# A nanobody interface with a Cellulosimicrobium carbohydrate-binding domain-containing protein

The starting design was a 119-residue nanobody (VHH) that lay across several strands and adjoining loops of a carbohydrate-binding domain-containing protein from Cellulosimicrobium sp. CUA-896. All structures and effects on binding were predicted by a model, so they are presumably reasonable estimates, but none was measured.

Target sequence, possibly a single domain: MTSHAADGIVSKDGLVIAGGDLTVDAGDDGVRGKDYLVVTGGTLDVTAAADGLKSTEDGDEALGFVDLRGGSVTITSGDDGVQAVTDVIVSGGTLDVVAAGGAGETVADDASAKGLKGDVGVVVGDDAAVTVDAADDGLHANGAVAISGGSVSLASGTTACTPTAT

Starting nanobody sequence: QVQLVESGGGLVQPGGSLRLSCAASGSISFINLMGWYRQAPGEQRESVASMYSGKHIFYADSVKGRFTISRDNAKNTVALQMNSLKPEDTAVYYCHALVRSGGSLSEYWGQGTQVTVSS

The two are predicted to dock like this:
Amino acid sequence: MTSHAADGIVSKDGLVIAGGDLTVDAGDDGVRGKDYLVVTGGTLDVTAAADGLKSTEDGDEALGFVDLRGGSVTITSGDDGVQAVTDVIVSGGTLDVVAAGGAGETVADDASAKGLKGDVGVVVGDDAAVTVDAADDGLHANGAVAISGGSVSLASGTTACTPTAT
Amino acid sequence: QVQLVESGGGLVQPGGSLRLSCAASGSISFINLMGWYRQAPGEQRESVASMYSGKHIFYADSVKGRFTISRDNAKNTVALQMNSLKPEDTAVYYCHALVRSGGSLSEYWGQGTQVTVSS
Repeated sequence: MTSHAADGIVSKDGLVIAGGDLTVDAGDDGVRGKDYLVVTGGTLDVTAAADGLKSTEDGDEALGFVDLRGGSVTITSGDDGVQAVTDVIVSGGTLDVVAAGGAGETVADDASAKGLKGDVGVVVGDDAAVTVDAADDGLHANGAVAISGGSVSLASGTTACTPTAT
Repeated sequence: QVQLVESGGGLVQPGGSLRLSCAASGSISFINLMGWYRQAPGEQRESVASMYSGKHIFYADSVKGRFTISRDNAKNTVALQMNSLKPEDTAVYYCHALVRSGGSLSEYWGQGTQVTVSS
């Protein structure tokens, strides 16, 4: 059963998706883990009216992250594709994000429509393949964006990478 | 600014054991993640075991029950105890870490250590 007015999959602690073929169609956030959200394998297809993937713990710098380590993740979101209160990490696997209809769309003043948004950092590792089409920034961090390798393709309505990646 | 140095690889018979160790040094505020990847000739590098700073440990299905990861946060080291080794465990094993230095989180890799499981 898909909820059109609520979040898709929610954990009040950590959430790990290790495999399977998951399709989420949510009226708010797609998949949310409070302490962390980790995907190690499987196929995850998320359609969300708000954020696609989200982690929310803001009281501990070791938590509140999203780490995509493997598998195939496809996100179509109304707001951010992936949002974390610390870091968004794509350490492996494939990630395909369309946020708020993509780069050609107009973003409302109070909306966030970024591909990957980490309040502290965004990290793309050597083994990751990332494609982002976002109405606002492609990759956005309040601290730093670090791309150590991988395959990264960004289309954005404003800035592909904020701040400039290191 | 951060270096990862592995040790403990070598040649072992099937059913044997090895212990890998990795030490991180340099400008380190916080190590978010330490772990091990491996790569056999002609194959893609794969995650073997990883340990986030707080609690959570991940193992590849192929090594569960045989491998044990541990960290010593005081020494910024991670170890991989490998028991019941099989020929298919033969690979170069790489130490991997996500390290926060100042406000930035970055990925680091060791140079690798060879593990060979052969009769």

Residues are numbered sequentially along each chain, not by an antibody scheme. In the binder's CDR2, Tyr52, His56 and Phe58 covered a surface that included target Val16, Tyr36, Val38 and Phe65, while binder Ser47 and Ser50 hydrogen-bonded to target Arg69. CDR1 met target Ala62 through Phe30. In CDR3, Leu98 and Leu105 rested against target Ile89, and Arg100 formed a salt bridge with target Asp87. Binder Arg45, Glu107 and Trp109 engaged the loop around target Asp126.

Each candidate carried one mutation in the template, meaning the best design up to that point.

## CDR1 and the target's Tyr36 region

With phenylalanine in place of Leu33 in CDR1, computed binding went down. Leucine had only grazed target Asp67 and Arg69, whereas the ring leaned against Arg69. The added bulk may have been awkward beside an arginine that already had hydrogen-bond partners, although the contacts showed no clear cause. Leu33 was retained.

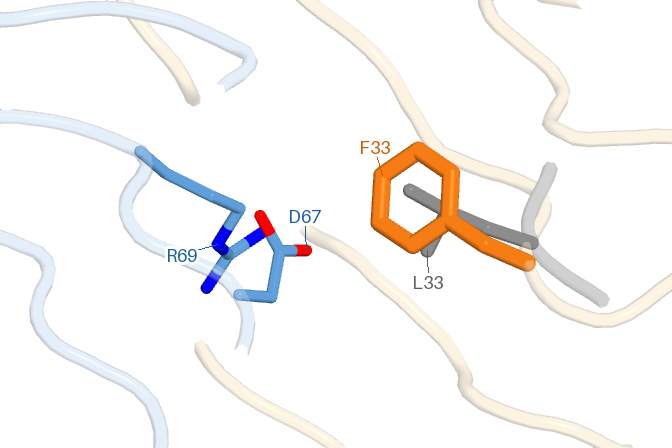
Phenylalanine in place of Leu33, with the old side chain in gray, the new one in orange, and target Asp67 and Arg69 in blue. The close-ups each come from a single predicted structure, whose polar contacts are dashed; the text follows the consensus of the predictions, so the two can differ.

Leucine in place of His56 in CDR2 improved the modelled interface. Histidine had touched target Val16 and Tyr36 and hydrogen-bonded to the latter, while leucine kept only the packing against Tyr36. Elsewhere, binder Phe30 reached target Glu61, and binder Tyr52 left target Val38. A nonpolar side chain plausibly suited this largely hydrophobic patch well enough to offset the lost bond. This candidate became the template.

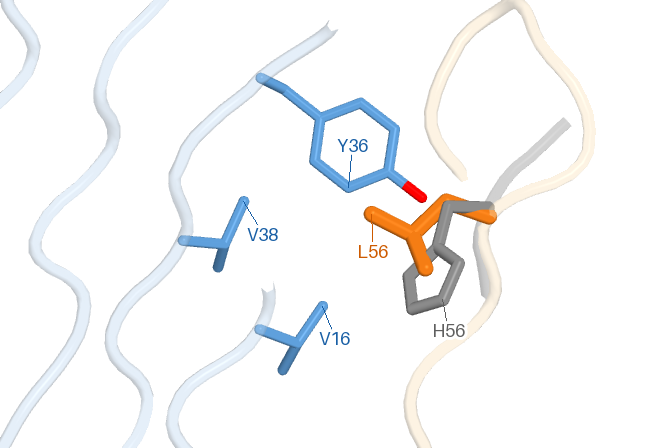
Leucine in place of His56, beside target Val16, Tyr36 and Val38.

The candidate with arginine in place of Asn32 in CDR1 was expected to be a stronger binder. Asparagine had scarcely reached the target. Arginine hydrogen-bonded to target Thr86 and the backbone of Glu61 and Ala62, lay along Phe65, and formed a salt bridge with Asp87. Its length and positive charge appeared well matched to this acidic site, and the mutation was carried forward.

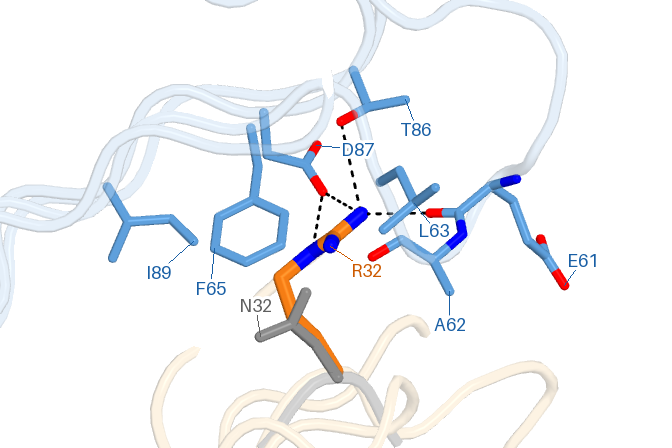
Arginine in place of Asn32, among target Glu61, Ala62, Phe65, Thr86 and Asp87.

## The strand surface around target Arg69 and Ile89

Arginine in place of Ser50 in CDR2 sent computed binding sharply down. The serine's hydrogen bond to target Arg69 gave way to a close approach between positive charges. Binder Tyr37 gained a bond to Arg69, but binder Ser47 lost its own, and binder Glu107 lost contact with target Gly125 and the Asp126 backbone. Repulsion and crowding were the likely causes, and the mutation was discarded.

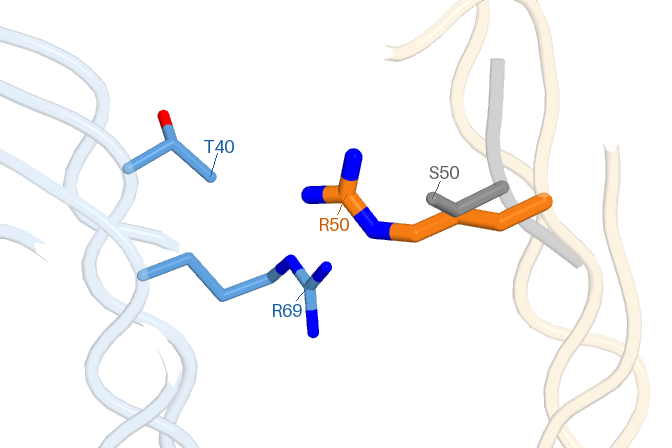
Arginine in place of Ser50, with target Thr40 and Arg69.

Tyrosine in place of Leu98 in CDR3 left computed binding about the same. The ring preserved leucine's contact with target Ile89 and extended to Ser91 and Val123, while binder Arg32 also reached Ile89. There seemed to be room for a larger residue, but the extra contact brought no evident benefit, so the template kept leucine.

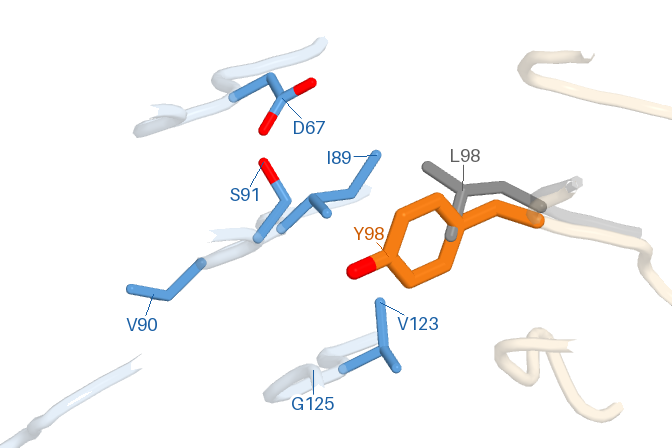
Tyrosine in place of Leu98, near target Ile89, Ser91 and Val123.

The modelled interface deteriorated greatly with lysine in place of Tyr52 in CDR2. In the template, tyrosine rested on target Phe65 and Asp67 and hydrogen-bonded to Asp67 and Arg69. The candidate could not be placed reliably on the target, so its contacts were unknown. Losing the ring and bringing a positive charge near Arg69 might both have contributed. The template was unchanged.

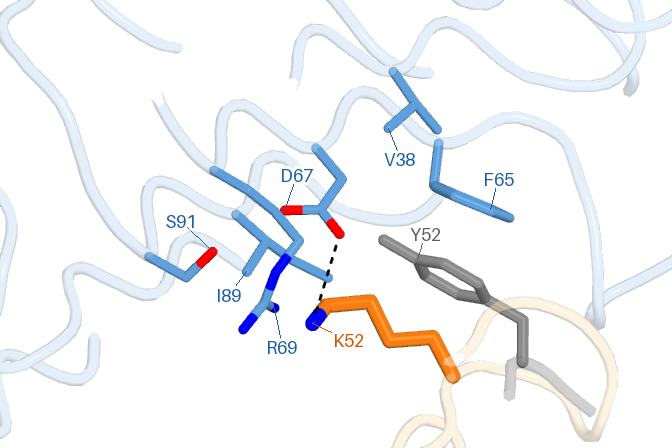
Lysine in place of Tyr52, shown with target Phe65, Asp67 and Arg69.

Serine in place of Tyr52 was expected to give a much weaker binder. The short side chain only brushed target Phe65 and made neither of tyrosine's hydrogen bonds. New contacts between binder Ser53 and target Ala62, including a backbone hydrogen bond, did not compensate. A hydroxyl was apparently of little use without a ring to carry it to the target, and Tyr52 stayed.

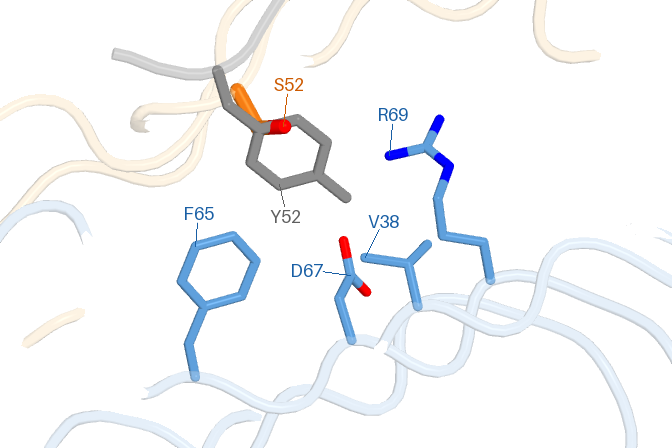
Serine in place of Tyr52, facing target Val38, Phe65, Asp67 and Arg69.

With glutamine in place of Phe58 in CDR2, computed binding held roughly steady. Phenylalanine had spanned target Val16, Val38, Thr40 and Arg69, whereas glutamine merely skirted Val16 and Thr40. Binder Leu56 gained contact with target Val16. Either that offset the loss or the ring had contributed less than its footprint suggested. The mutation was not adopted.

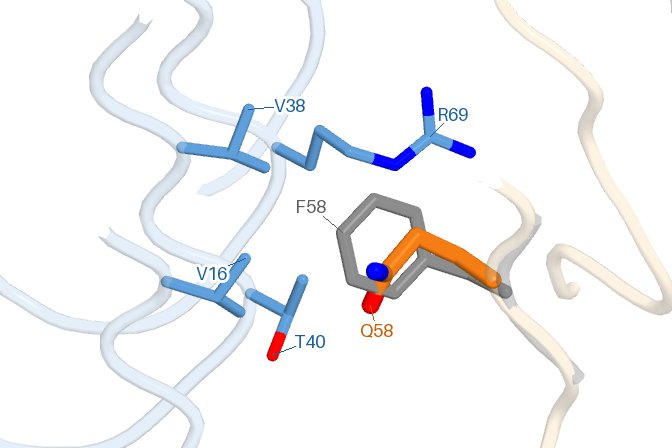
Glutamine in place of Phe58, over target Val16, Val38, Thr40 and Arg69.

Phenylalanine in place of Tyr52 made the modelled interface deteriorate. The ring still lay against target Phe65, Asp67 and Arg69, but without the hydroxyl it lacked tyrosine's hydrogen bonds. The loss was smaller than with serine or lysine, suggesting that ring and hydroxyl each contributed. The template kept tyrosine.

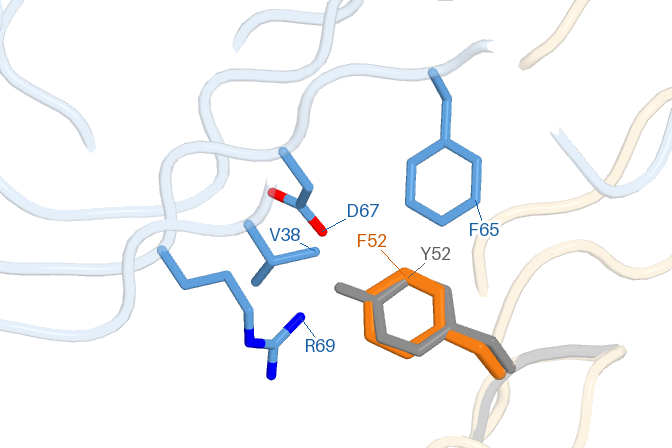
Phenylalanine in place of Tyr52, with target Val38, Phe65, Asp67 and Arg69.

## CDR1 and CDR3 around target Glu61 and Asp87

Computed binding fell steeply with tyrosine in place of Leu105 in CDR3. Leucine had nestled among target Asp87, Ile89 and Val123. Tyrosine exchanged the Ile89 contact for one with Gly121 and hydrogen-bonded to Asp87, while binder Arg100 lost its salt bridge to that aspartate. The larger residue may have displaced a more valuable interaction than it supplied, and it was set aside.

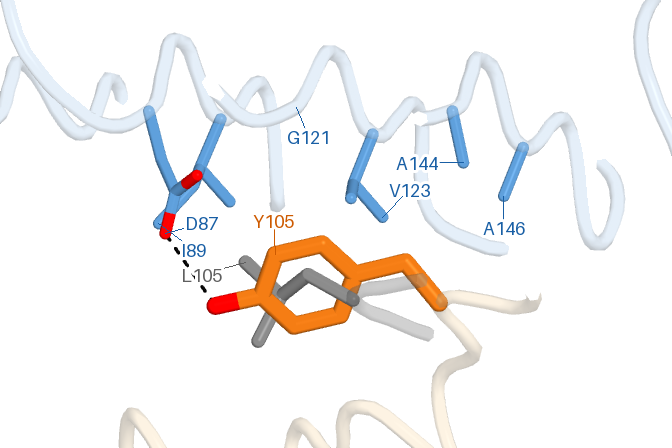
Tyrosine in place of Leu105, among target Asp87, Ile89, Gly121 and Val123.

The candidate with lysine in place of Arg32 was expected to bind about as well as the template. Lysine preserved the salt bridge to target Asp87 and the backbone bond to Glu61, but not the contacts with Ala62, Phe65 and Thr86. A long, positively charged side chain therefore seemed to be the main requirement. Arginine remained in the template.

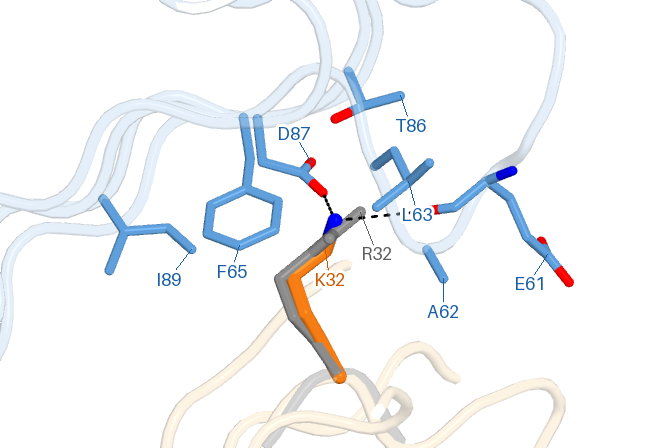
Lysine in place of Arg32, near target Glu61, Ala62, Phe65, Thr86 and Asp87.

Glutamate in place of Phe30 in CDR1 made little difference to computed binding. The ring's contacts with target Glu61 and Ala62 disappeared, and the new carboxylate sat near the like charge of Glu61. Meanwhile, binder Glu107 was no longer close to the negative charge of target Asp126. These effects may have balanced, or the position may have mattered little. Phe30 was kept.

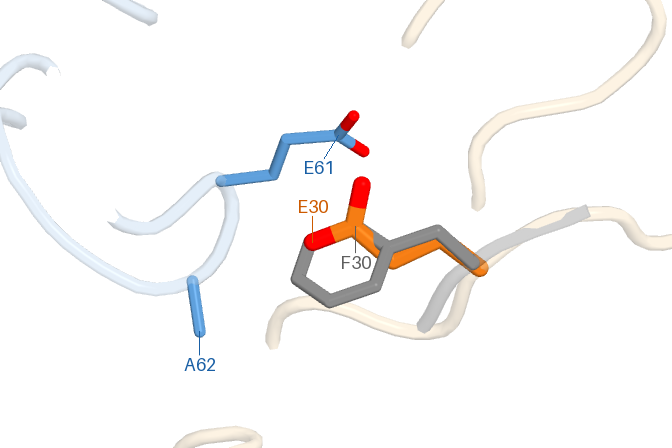
Glutamate in place of Phe30, beside target Glu61 and Ala62.

Tyrosine in place of Arg100 in CDR3 was expected to yield a weaker binder. Both residues touched target Val120, but the salt bridge to Asp87 became a hydrogen bond. A neutral donor was probably a poorer partner for the aspartate. Relief of the like-charge approach between binder Glu107 and target Asp126 did not make up the difference, and the mutation was dropped.

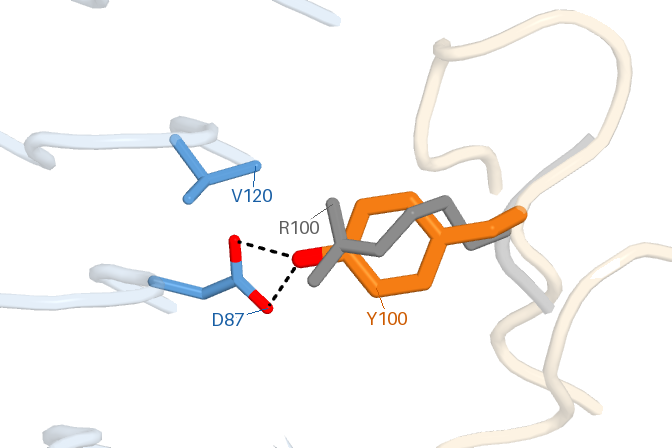
Tyrosine in place of Arg100, with target Asp87 and Val120.

With tyrosine in place of Leu33, the modelled interface neither improved nor deteriorated appreciably. Leucine had been in marginal contact with target Arg69, and tyrosine only skimmed Asp67, Arg69 and Ser91, while binder Arg32 reached target Ile89. Unlike the earlier phenylalanine, this ring did not settle against Arg69, which might explain why it was tolerated, although the templates also differed. Leucine stayed.

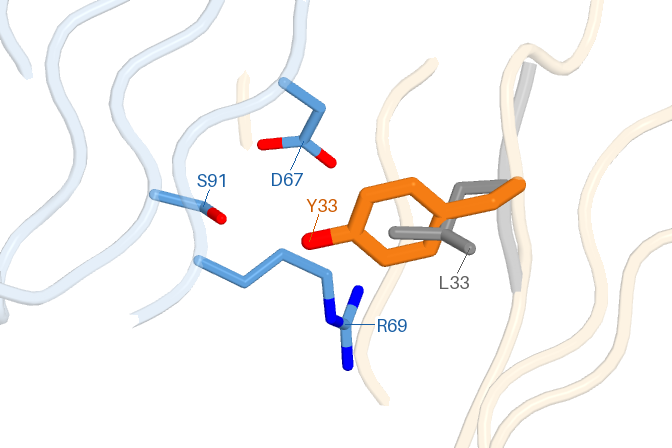
Tyrosine in place of Leu33, near target Asp67, Arg69 and Ser91.

Glycine in place of Arg100 caused a large drop in computed binding. The salt bridge to target Asp87 and the contact with Val120 vanished, and nothing stable replaced them. Binder Phe30 also left target Ala62, and binder Glu107 left target Gly125 and the Asp126 backbone. Besides removing the charge, glycine may have loosened CDR3. It was not carried forward.

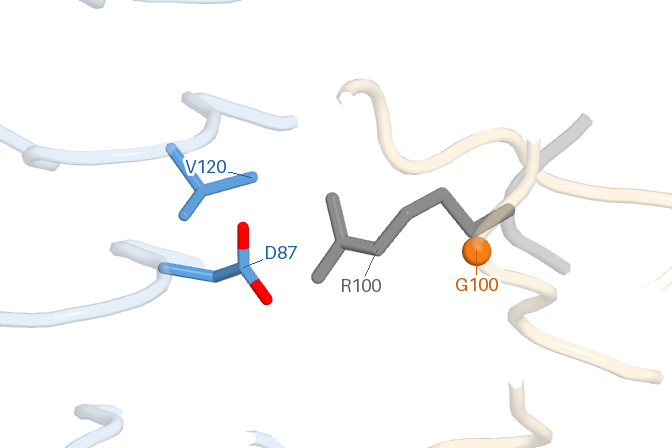
Glycine in place of Arg100, shown with target Asp87 and Val120.

The modelled interface deteriorated markedly with leucine in place of Arg100. Leucine could not pair with target Asp87 and hardly reached Val120. Binder Leu105 lost target Ile89 as binder Arg32 gained it, and the packing of binder Glu107 shifted from target Gly125 to Ser148. Together, the variants suggested that position 100 did best with a salt bridge to Asp87, less well with a hydrogen bond, and worst with neither. Arg100 was retained.

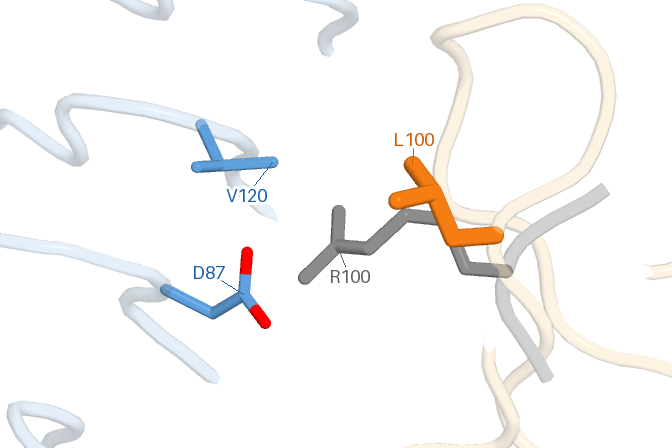
Leucine in place of Arg100, beside target Asp87 and Val120.

## The flanks at target Ala144 and Thr40

Computed binding went up with valine in place of Ser104 in CDR3. Serine had made only glancing contact with target Ala144, whereas valine sat against it, and no other contacts changed. The branched nonpolar side chain was presumably a better partner for the alanine methyl group. This candidate became the template.

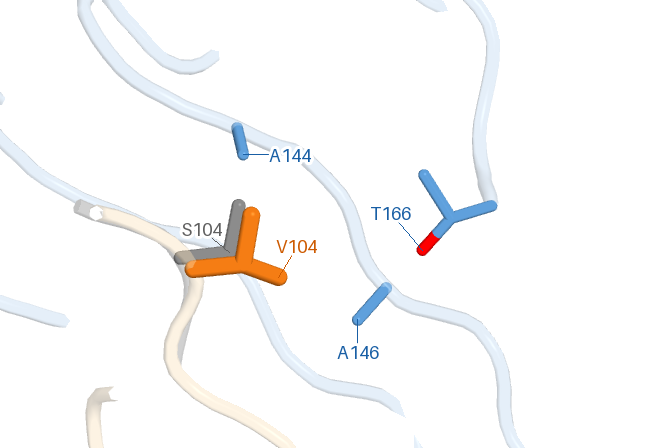
Valine in place of Ser104, near target Ala144, Ala146 and Thr166.

Isoleucine in place of Phe58 improved the modelled interface. Of the ring's contacts with target Val16, Val38, Thr40 and Arg69, only that with Thr40 remained, while binder Leu56 gained target Val16 and binder Arg32 gained target Ile89. Each gain had also appeared in candidates that did not improve, so the contacts did not fully explain the result. A compact nonpolar residue may have fitted better than either the ring or glutamine. The mutation was kept.

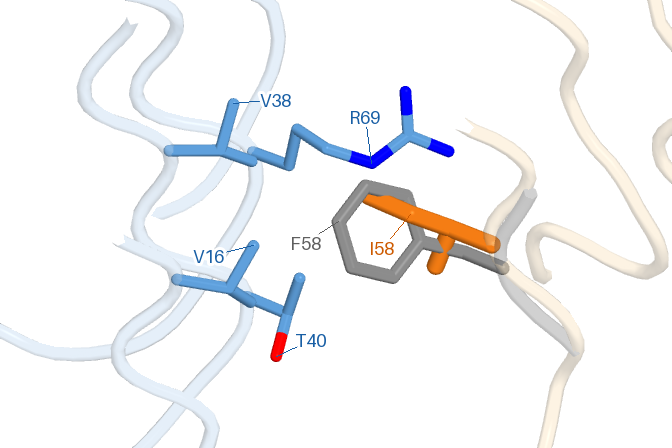
Isoleucine in place of Phe58, over target Val16, Val38, Thr40 and Arg69.

## The whole interface

The best design carried arginine in place of Asn32, leucine in place of His56, isoleucine in place of Phe58 and valine in place of Ser104. Its interface was predicted with confidence, and it was expected to be a much stronger binder than the starting design.

Final nanobody sequence: QVQLVESGGGLVQPGGSLRLSCAASGSISFIRLMGWYRQAPGEQRESVASMYSGKLIIYADSVKGRFTISRDNAKNTVALQMNSLKPEDTAVYYCHALVRSGGVLSEYWGQGTQVTVSS

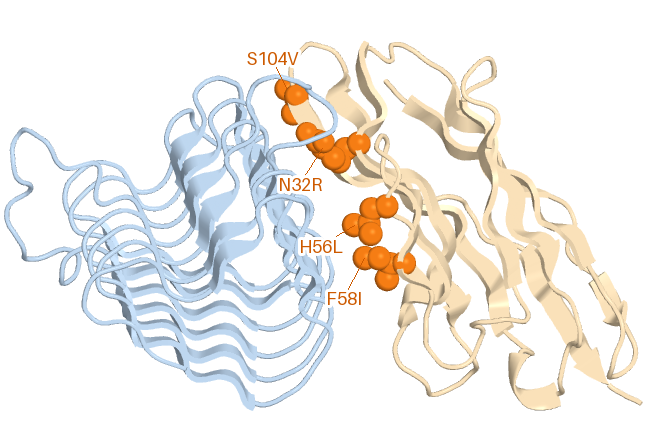
The final complex, with the target in pale blue, the binder in pale orange, and the side chains that differ from the start as orange spheres.

The predictions favored long, positively charged side chains around target Asp87: arginine or lysine at binder position 32, and arginine at 100. At binder position 52 they favored tyrosine, with its ring against target Phe65 and its hydroxyl serving Asp67 and Arg69. Medium-sized nonpolar residues suited the surrounding patches, namely leucine at binder positions 56 and 105, isoleucine at 58 and valine at 104. Binder positions 30 and 98 each tolerated the one alternative tried. Binder Arg45, Ser47, Glu107 and Trp109 made polar contacts in both the starting and final designs, but their importance was not tested.

The predictions disfavored replacing the small hydrogen-bonding Ser50 of the binder with a bulky positive residue beside target Arg69. They also disfavored removing the ring or hydroxyl of binder Tyr52, removing the charge of binder Arg100, and placing tyrosine at binder position 105 or phenylalanine at 33. No newly introduced aromatic ring raised computed binding. The modelled target favored positive charge at its acidic site and compact nonpolar residues on its flanks.